Antibody variants against alpha-ribazole phosphatase

The target is alpha-ribazole phosphatase from Saccharospirillum: MLRHGSPRESGFCYGHSDPILVEEPSQTAQRVHSKLAPWQRLFTSPSPRCAELAFTLDSNAERVSALRELNFGDWEGLPWDAVDRTSLDSWAQAPLDYPIPGGESGRELFRRVAEWAQTVQLGEHDLIIAHAGSLRALAAILLKCSFDDCWQWPLAYATPVRLNPNTAGFVS

The starting antibody Fv, with each chain numbered sequentially: VH: QVQLVQSGAEVKKPGASVKVSCKASGYTNLFTVTHWVRQAPGQGLEWMGRIHFFFGFTKYAPRLQDRVTMTRDTSTSTVYMELSSLRSEDTAVYYCARDDETIMAYWGQGTTVTVSS VL: DVVMTQSPLSLPVTLGQPASISCKSSQSLEAQLGGTALNWFQQRPGQSPRRLIYEVSNRDSGVPDRFSGSGSGTDFTLKISRVEAEDVGVYYCMQAFHFPPTFGQGTRLEIK

Computed backbone of the complex, before any changes:
Amino acid sequence: MLRHGSPRESGFCYGHSDPILVEEPSQTAQRVHSKLAPWQRLFTSPSPRCAELAFTLDSNAERVSALRELNFGDWEGLPWDAVDRTSLDSWAQAPLDYPIPGGESGRELFRRVAEWAQTVQLGEHDLIIAHAGSLRALAAILLKCSFDDCWQWPLAYATPVRLNPNTAGFVS
Amino acid sequence: QVQLVQSGAEVKKPGASVKVSCKASGYTNLFTVTHWVRQAPGQGLEWMGRIHFFFGFTKYAPRLQDRVTMTRDTSTSTVYMELSSLRSEDTAVYYCARDDETIMAYWGQGTTVTVSS
Amino acid sequence: DVVMTQSPLSLPVTLGQPASISCKSSQSLEAQLGGTALNWFQQRPGQSPRRLIYEVSNRDSGVPDRFSGSGSGTDFTLKISRVEAEDVGVYYCMQAFHFPPTFGQGTRLEIK
């Protein structure tokens, strides 16, 4: 699994909206290529910050709408401290079930990722390029760990992560 | 740019509780984890637990889970650690350590807690 | 809990000479999610710990390139190519792969 590169402006809500990155996706691809295991299939979020990286690595990469980040709806593009605090607190209290205004719930994110993962039957020769939320959802599904454990998992930008579904170990 | 500032030193009696604060300045990321690590005099580092700043999810070291509580206040960018039923062996420096994209990237200055009768 | 064993526990070194610190885990840190969560911290006298190396071999910003990390599985090493006076302190490895995160005992580096 591989998270897209760092946005130039941090502290903003980026779901379906696409930020300017610190490093060009082609430069990110060259830097990470040697750290990647060989792959037979490459799946990517269709968002430009993911897709540009993916197609630089493999012209046969497949766009997967299920791998888009959580849709933050009315919050998109806002600095986090500009989002209504009552709405943020509601989301924090019930992240799976609170429907972000104009967006989606965490349960909807998990459902679309789970349905895709079951259909495609991921294996060790698959590379996935997506976002923090969708990659954490995917890891939780494949490792069968809880929502709160998957959201505490640190996931660095543009840093390859190997996931072994046969491992009983858990990320701390 | 991120700086963690902890509350000041405390002297407590056995059986009391202590609550240490850790405030982030230059903070722009809600989705980060803060750890608490303590160091008894002349000893190594002991992990106590962690809290997710936005969601408030906690996980505690098994040896401390009955006595430790971690909370946060998103409006002040502050994380709290409370240790109850203090014992003399709880005398230590208590550190907050915050993730960036990777574990424990930033450390507070430490808070000395002395437990003496 | 995973036991992290450092050696040596005390490391007197002549200025300008190399130093090497071993860290061994009681369980493999490979083959799991999140890469290898093996990290190195430096604690100078009277100061807070500072992260030097994350995920085995990645230096933090501002860490001199004379520091390097390596290893895999259960065996990990921190190397200082040329020890300087500012390197005096205690060095800890930490695994954050198996719950709970655990630190090594520390290695005290001193100038002879």

All structures and binding outcomes here are computed predictions, not measurements.

Problem: Light-chain Phe97 and His98, in CDR-L3, only graze the target's tail around Ser172. Do Phe97Val and His98Ser together compromise predicted binding relative to the starting design, our first reference?

Solution: No, they improve it, and this candidate becomes the reference. Val97 makes a backbone-to-backbone hydrogen bond with target Phe170, and light-chain Gln32 gains contacts too. Smaller side chains may let the tail settle closer, though neither change can be credited alone.

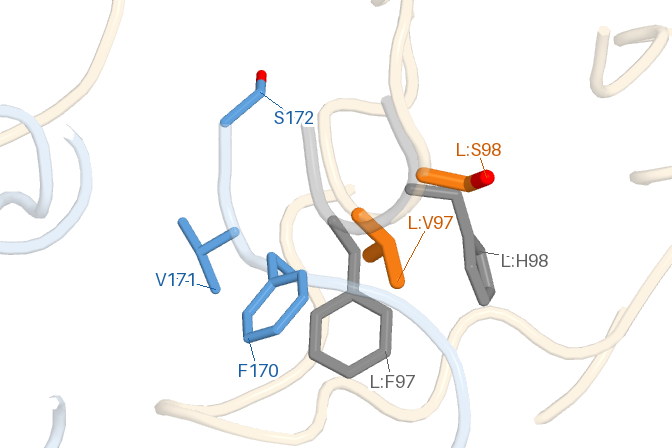
Light-chain Phe97Val and His98Ser, with old side chains gray, new ones orange, and target Phe170, Val171 and Ser172 blue. These views use one predicted model apiece and draw its polar contacts as dashes; a bond that most other predictions lack is treated as absent in the text.

Problem: Heavy-chain Leu30, in CDR-H1, rests against target Trp80. Does predicted binding rise after Leu30Trp?

Solution: Yes, it rises, and the change is kept. Tryptophan still meets Trp80 and also reaches target Asp81 and Leu88, probably because its broad ring spans more of this helical surface.

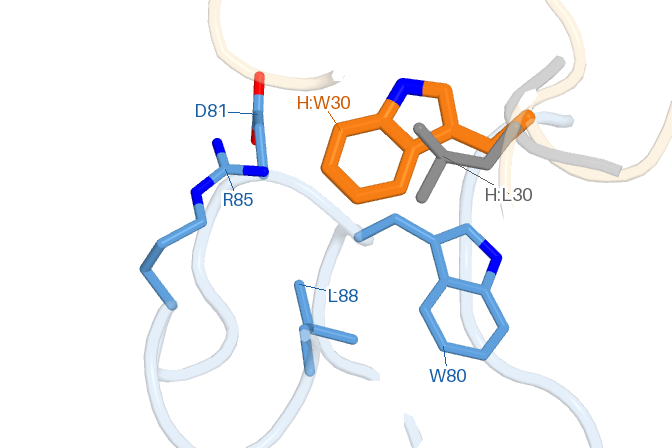
Heavy-chain Leu30Trp beside target Trp80, Asp81, Arg85 and Leu88.

Problem: Heavy-chain Thr102, in CDR-H3, just brushes target Pro154. Is Thr102Asn an upgrade over the reference?

Solution: No, it's predicted to be a sideways move, so the reference stands. Asparagine finds no steady partner, and heavy-chain Glu101 loses its hydrogen bond to the backbone of target Tyr157. Neither polar side chain seems to contribute much at position 102.

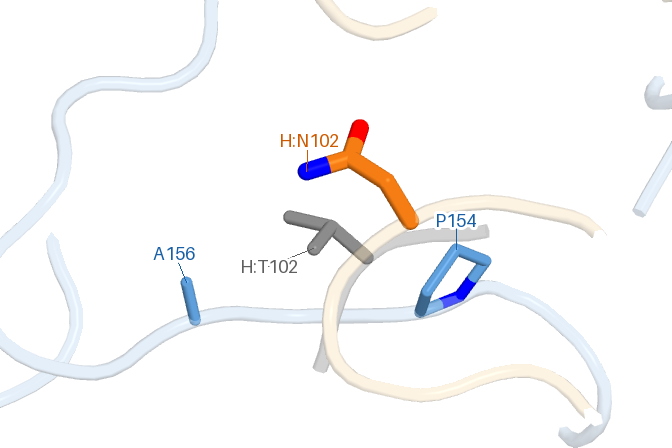
Heavy-chain Thr102Asn with target Pro154 and Ala156.

Problem: Heavy-chain Trp30 touches target Trp80, Asp81 and Leu88, while light-chain Gln32, in CDR-L1, lies against target Leu143, Asn164 and Thr167 through Gly169. Do Trp30Lys and Gln32Ser together compromise binding?

Solution: Yes, predicted binding suffers badly, and both are dropped. Lys30 trades the ring's packing for a salt bridge to Asp81. Ser32 keeps the hydrogen bonds to the target backbone but loses glutamine's packing. Reduced surface contact is the likely cost, though each change's share is unknown.

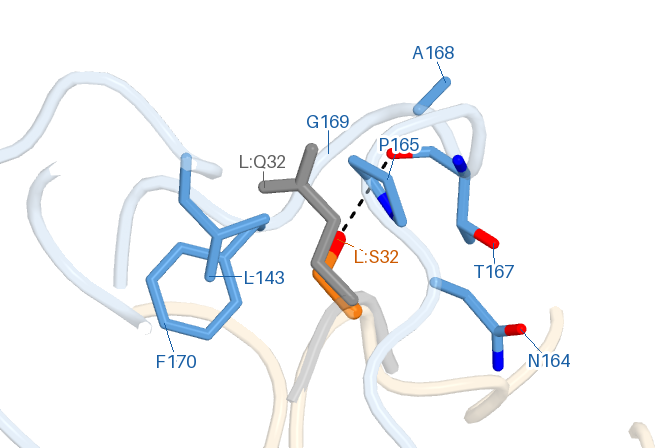
Light-chain Gln32Ser with target Leu143, Asn164, Thr167 and their neighbours.

Problem: Heavy-chain His52, in CDR-H2, leans on target Trp151. Does predicted binding rise after His52Asp?

Solution: No, it falls, and histidine stays. Aspartate contacts target Gln152 instead. A short, charged side chain is plausibly a poorer neighbour for tryptophan than the histidine ring is.

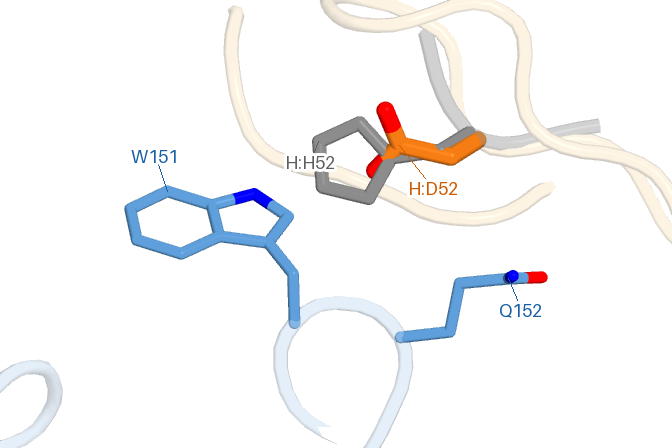
Heavy-chain His52Asp beside target Trp151 and Gln152.

Problem: In CDR-L1, light-chain Ala31 skims target Asn164 and Thr167, and light-chain Leu33 sits among target Ala139, Trp153, Val161, Leu163 and Phe170. Is Ala31Leu with Leu33Asp an upgrade?

Solution: No, it's a large predicted downgrade, and neither is kept. The candidate cannot be placed reliably on the target, so there are no new contacts to read. Burying a charge in a hydrophobic patch is a reasonable suspect, but Leu31 may also contribute.

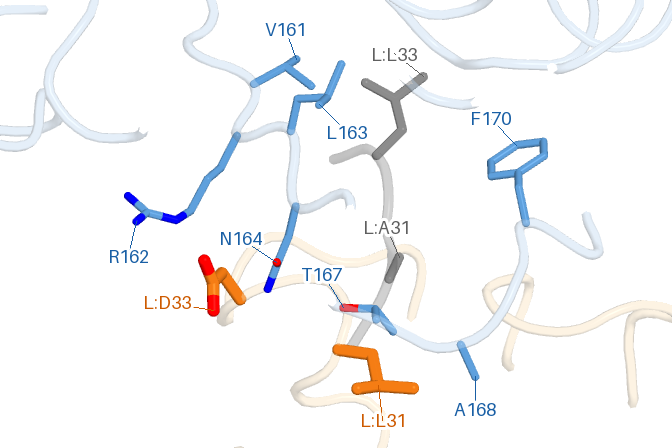
Light-chain Ala31Leu and Leu33Asp laid onto the reference's pose, near target Val161, Leu163, Asn164, Thr167 and Phe170.

Problem: Light-chain Ala31 makes only glancing contact with target Asn164 and Thr167. Does Ala31Pro compromise binding relative to the reference?

Solution: No, it's a predicted improvement and is carried forward. Proline touches the same residues just as lightly, so the contacts don't explain the gain. Its ring may hold the loop in a useful shape.

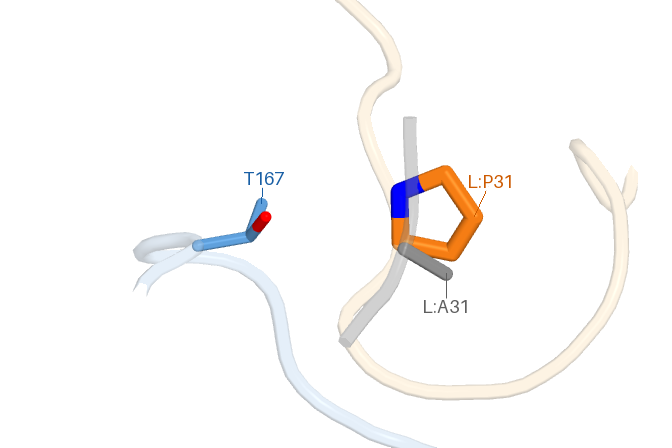
Light-chain Ala31Pro beside target Thr167.

Problem: Heavy-chain Phe54, in CDR-H2, covers target Leu88, Trp91 and Ala92, and heavy-chain Glu101, in CDR-H3, meets target Ala156. Does predicted binding rise after Phe54Leu and Glu101Asp?

Solution: No, it stays flat, and the reference is unchanged. Both replacements keep those partners, suggesting that a smaller hydrophobic residue at 54 and a shorter acid at 101 are tolerated, at least together.

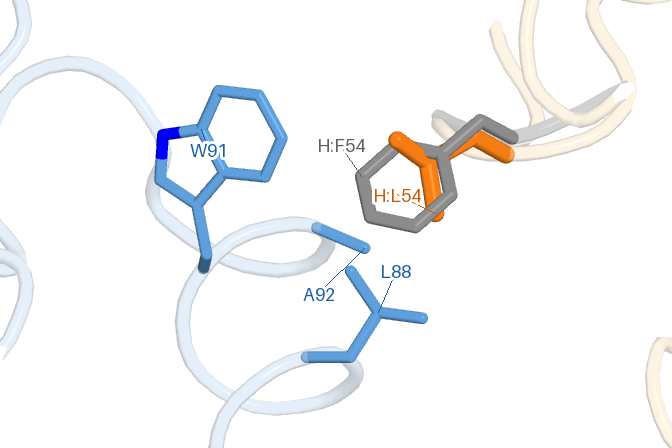
Heavy-chain Phe54Leu with target Leu88, Trp91 and Ala92.

Problem: Light-chain Ser98 now sits against target Phe170. Is Ser98Ala an upgrade over the reference?

Solution: No, the prediction is a sideways move, and serine remains. Alanine only grazes target Val171, so the serine hydroxyl appears dispensable.

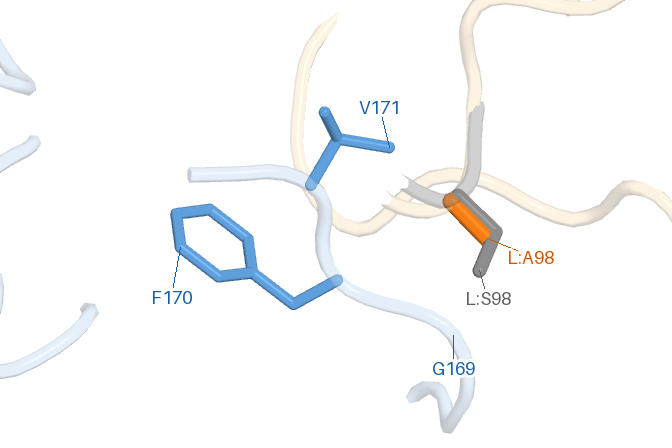
Light-chain Ser98Ala near target Gly169, Phe170 and Val171.

Problem: Heavy-chain Phe55, in CDR-H2, nestles among target Trp91, Ala92, Pro95, Phe147 and Trp151. Does Phe55Leu compromise predicted binding?

Solution: Yes, severely, and the candidate is set aside. Leucine holds on to only Pro95 and Trp151. It is hydrophobic too, but apparently lacks the reach and flat face to fill this aromatic pocket.

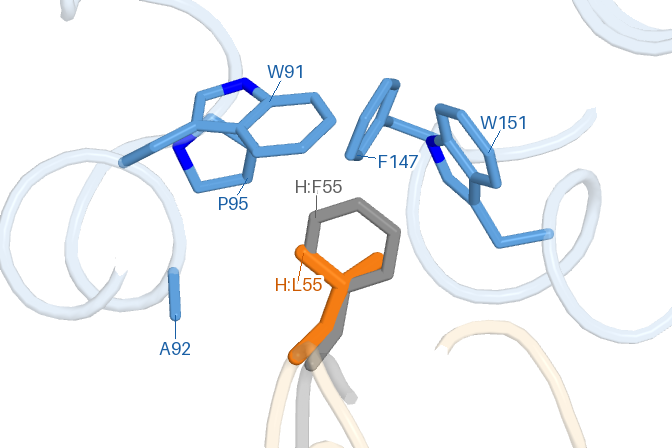
Heavy-chain Phe55Leu among target Trp91, Ala92, Pro95, Phe147 and Trp151.

Problem: Light-chain Gln32 contacts target Leu143, Thr167 and Gly169, and hydrogen bonds to the target backbone at Asn164, Pro165 and Thr167. Does predicted binding rise after Gln32Asn?

Solution: No, it stays level, so glutamine is retained. Asparagine keeps Leu143 and the backbone-to-backbone bond with Asn164, gives up the rest and picks up target Phe170. The new packing may offset what the shorter amide loses.

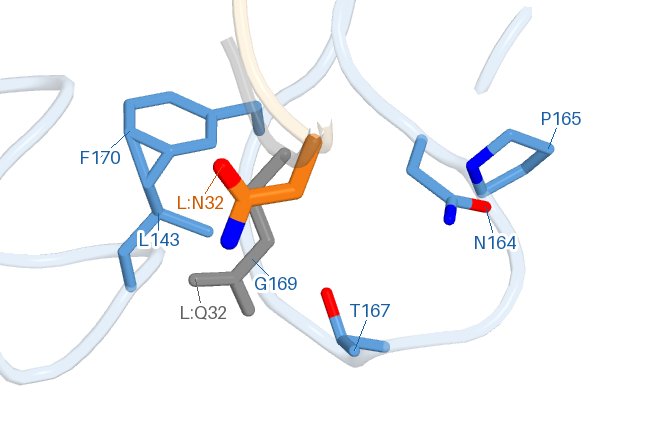
Light-chain Gln32Asn with target Leu143, Asn164, Pro165, Thr167, Gly169 and Phe170.

Problem: Heavy-chain Phe55 occupies the pocket around target Trp91 and Trp151, and light-chain Ser98 touches target Phe170. Is Phe55Tyr with Ser98Tyr an upgrade?

Solution: No, it's a predicted downgrade, and the reference holds. Tyr55 keeps target Pro95, Phe147 and Trp151 but loses Trp91 and Ala92, while Tyr98 shifts to target Ala168 and Gly169. The added hydroxyl at 55 may fit the nonpolar pocket poorly, though either change could be responsible.

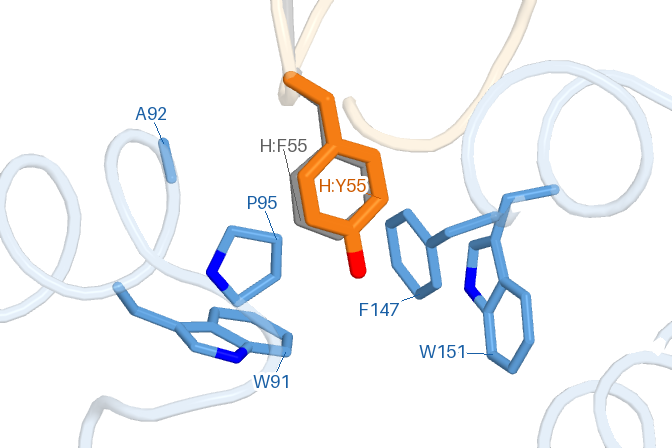
Heavy-chain Phe55Tyr among target Trp91, Ala92, Pro95, Phe147 and Trp151.

Problem: Light-chain Leu33 lies against target Trp153, Val161 and Leu163. Does Leu33Tyr compromise binding relative to the reference?

Solution: No, predicted binding improves, and this candidate becomes the reference. Tyrosine keeps those partners, adds target Met1, Ala139, Leu143 and Pro154, and hydrogen bonds to the Pro154 backbone. The ring probably fills the hydrophobic hollow more fully while bringing its hydroxyl to a polar partner.

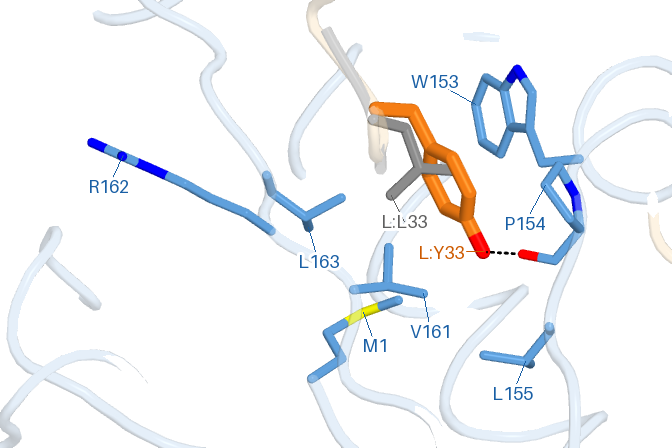
Light-chain Leu33Tyr with target Met1, Trp153, Pro154, Val161 and Leu163.

Problem: Light-chain Tyr33 spans that hollow and bonds to the backbone of target Pro154. Does predicted binding rise after Tyr33Thr?

Solution: No, it falls sharply, and tyrosine stays. Threonine still touches target Leu143, Trp153 and Leu163 and hydrogen bonds to Trp153, but the other contacts vanish. The new bond seems unable to make up for the lost bulk.

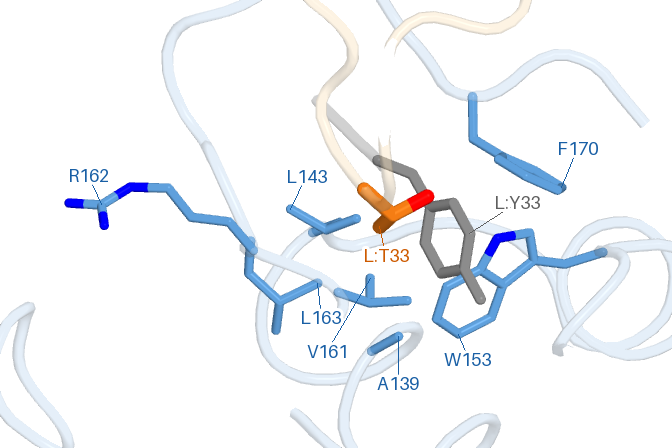
Light-chain Tyr33Thr with target Ala139, Leu143, Trp153, Val161 and Leu163.

Problem: Heavy-chain Phe31, in CDR-H1, sits among target Trp80, Trp91 and Trp151. Is Phe31Ile an upgrade over the reference?

Solution: No, it's a steep predicted downgrade and is not kept. Isoleucine reaches only Trp151. A branched aliphatic side chain probably cannot bridge these tryptophans as a flat ring does.

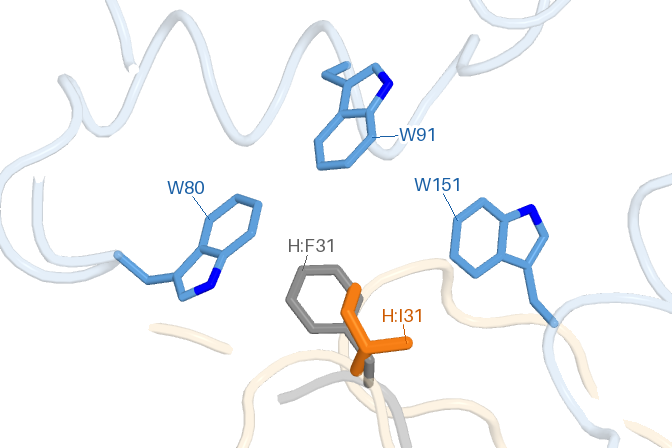
Heavy-chain Phe31Ile beside target Trp80, Trp91 and Trp151.

Problem: Heavy-chain Phe55 still contacts target Trp91, Ala92, Pro95, Phe147 and Trp151. Does Phe55Val compromise predicted binding?

Solution: Yes, by a wide margin, so the reference stands. Valine retains only Trp151 and likely leaves much of the pocket empty.

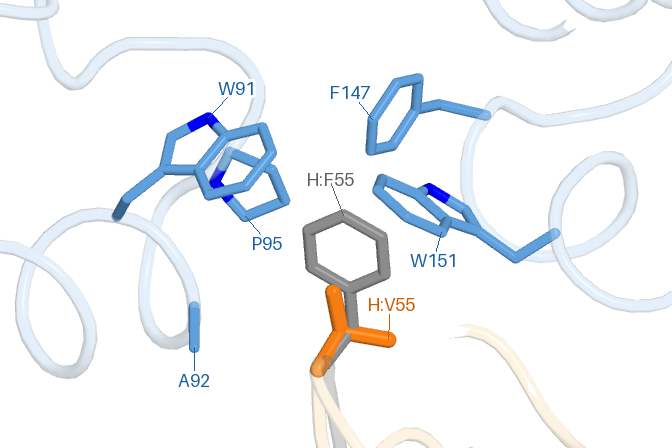
Heavy-chain Phe55Val among target Trp91, Ala92, Pro95, Phe147 and Trp151.

Problem: With heavy-chain Phe55 touching those same pocket residues, does predicted binding rise after Phe55Ile?

Solution: No, it falls a long way, and phenylalanine stays. Like leucine, isoleucine meets only target Pro95 and Trp151. Every replacement tried here loses target Trp91 and Ala92, which suggests that the pocket selects for shape as well as hydrophobicity.

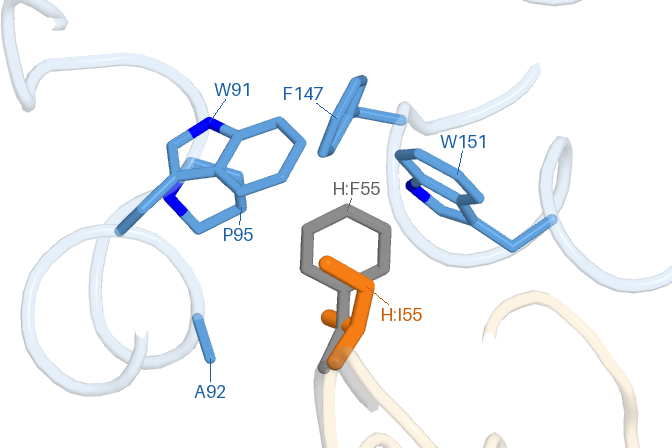
Heavy-chain Phe55Ile among target Trp91, Ala92, Pro95, Phe147 and Trp151.

The best candidate overall combines heavy-chain Leu30Trp with light-chain Ala31Pro, Leu33Tyr, Phe97Val and His98Ser. Its interface is modelled with confidence, and it is predicted to bind far better than the start.

Its sequence is: VH: QVQLVQSGAEVKKPGASVKVSCKASGYTNWFTVTHWVRQAPGQGLEWMGRIHFFFGFTKYAPRLQDRVTMTRDTSTSTVYMELSSLRSEDTAVYYCARDDETIMAYWGQGTTVTVSS VL: DVVMTQSPLSLPVTLGQPASISCKSSQSLEPQYGGTALNWFQQRPGQSPRRLIYEVSNRDSGVPDRFSGSGSGTDFTLKISRVEAEDVGVYYCMQAVSFPPTFGQGTRLEIK

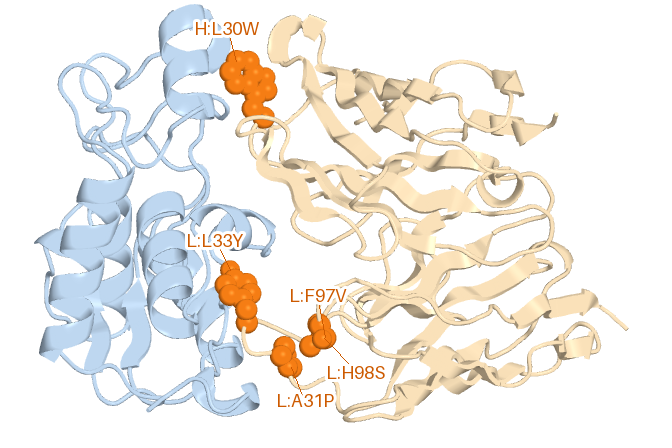
The whole final complex, with the target pale blue, the binder pale orange and side chains that differ from the start as orange spheres.

What the predictions favor against this target is well-fitted aromatic rings on its hydrophobic surfaces. On the heavy chain, that means tryptophan at 30 against target Trp80 and Leu88, phenylalanine at 31 among the target's tryptophans, and phenylalanine at 55 in the pocket lined by target Trp91, Phe147 and Trp151. Histidine is preferred to aspartate at 52. Heavy-chain Arg50 adds a hydrogen bond to target Gln152, and heavy-chain Lys59 a salt bridge to target Asp149, though no candidate tests either.

On the light chain, the predictions favor tyrosine at 33 in the hollow around target Trp153, proline at 31, and glutamine or asparagine at 32, whose backbone pairs with target Asn164. Smaller residues at 97 and 98, taken together, suit the target's tail, with serine or alanine serving at 98.

Conservative changes look tolerable at heavy-chain 54, 101 and 102. The predictions argue against aliphatic replacements for heavy-chain Phe31 or Phe55, against a small polar residue at light-chain 33, and more generally against giving up broad packing for a hydrogen bond or salt bridge.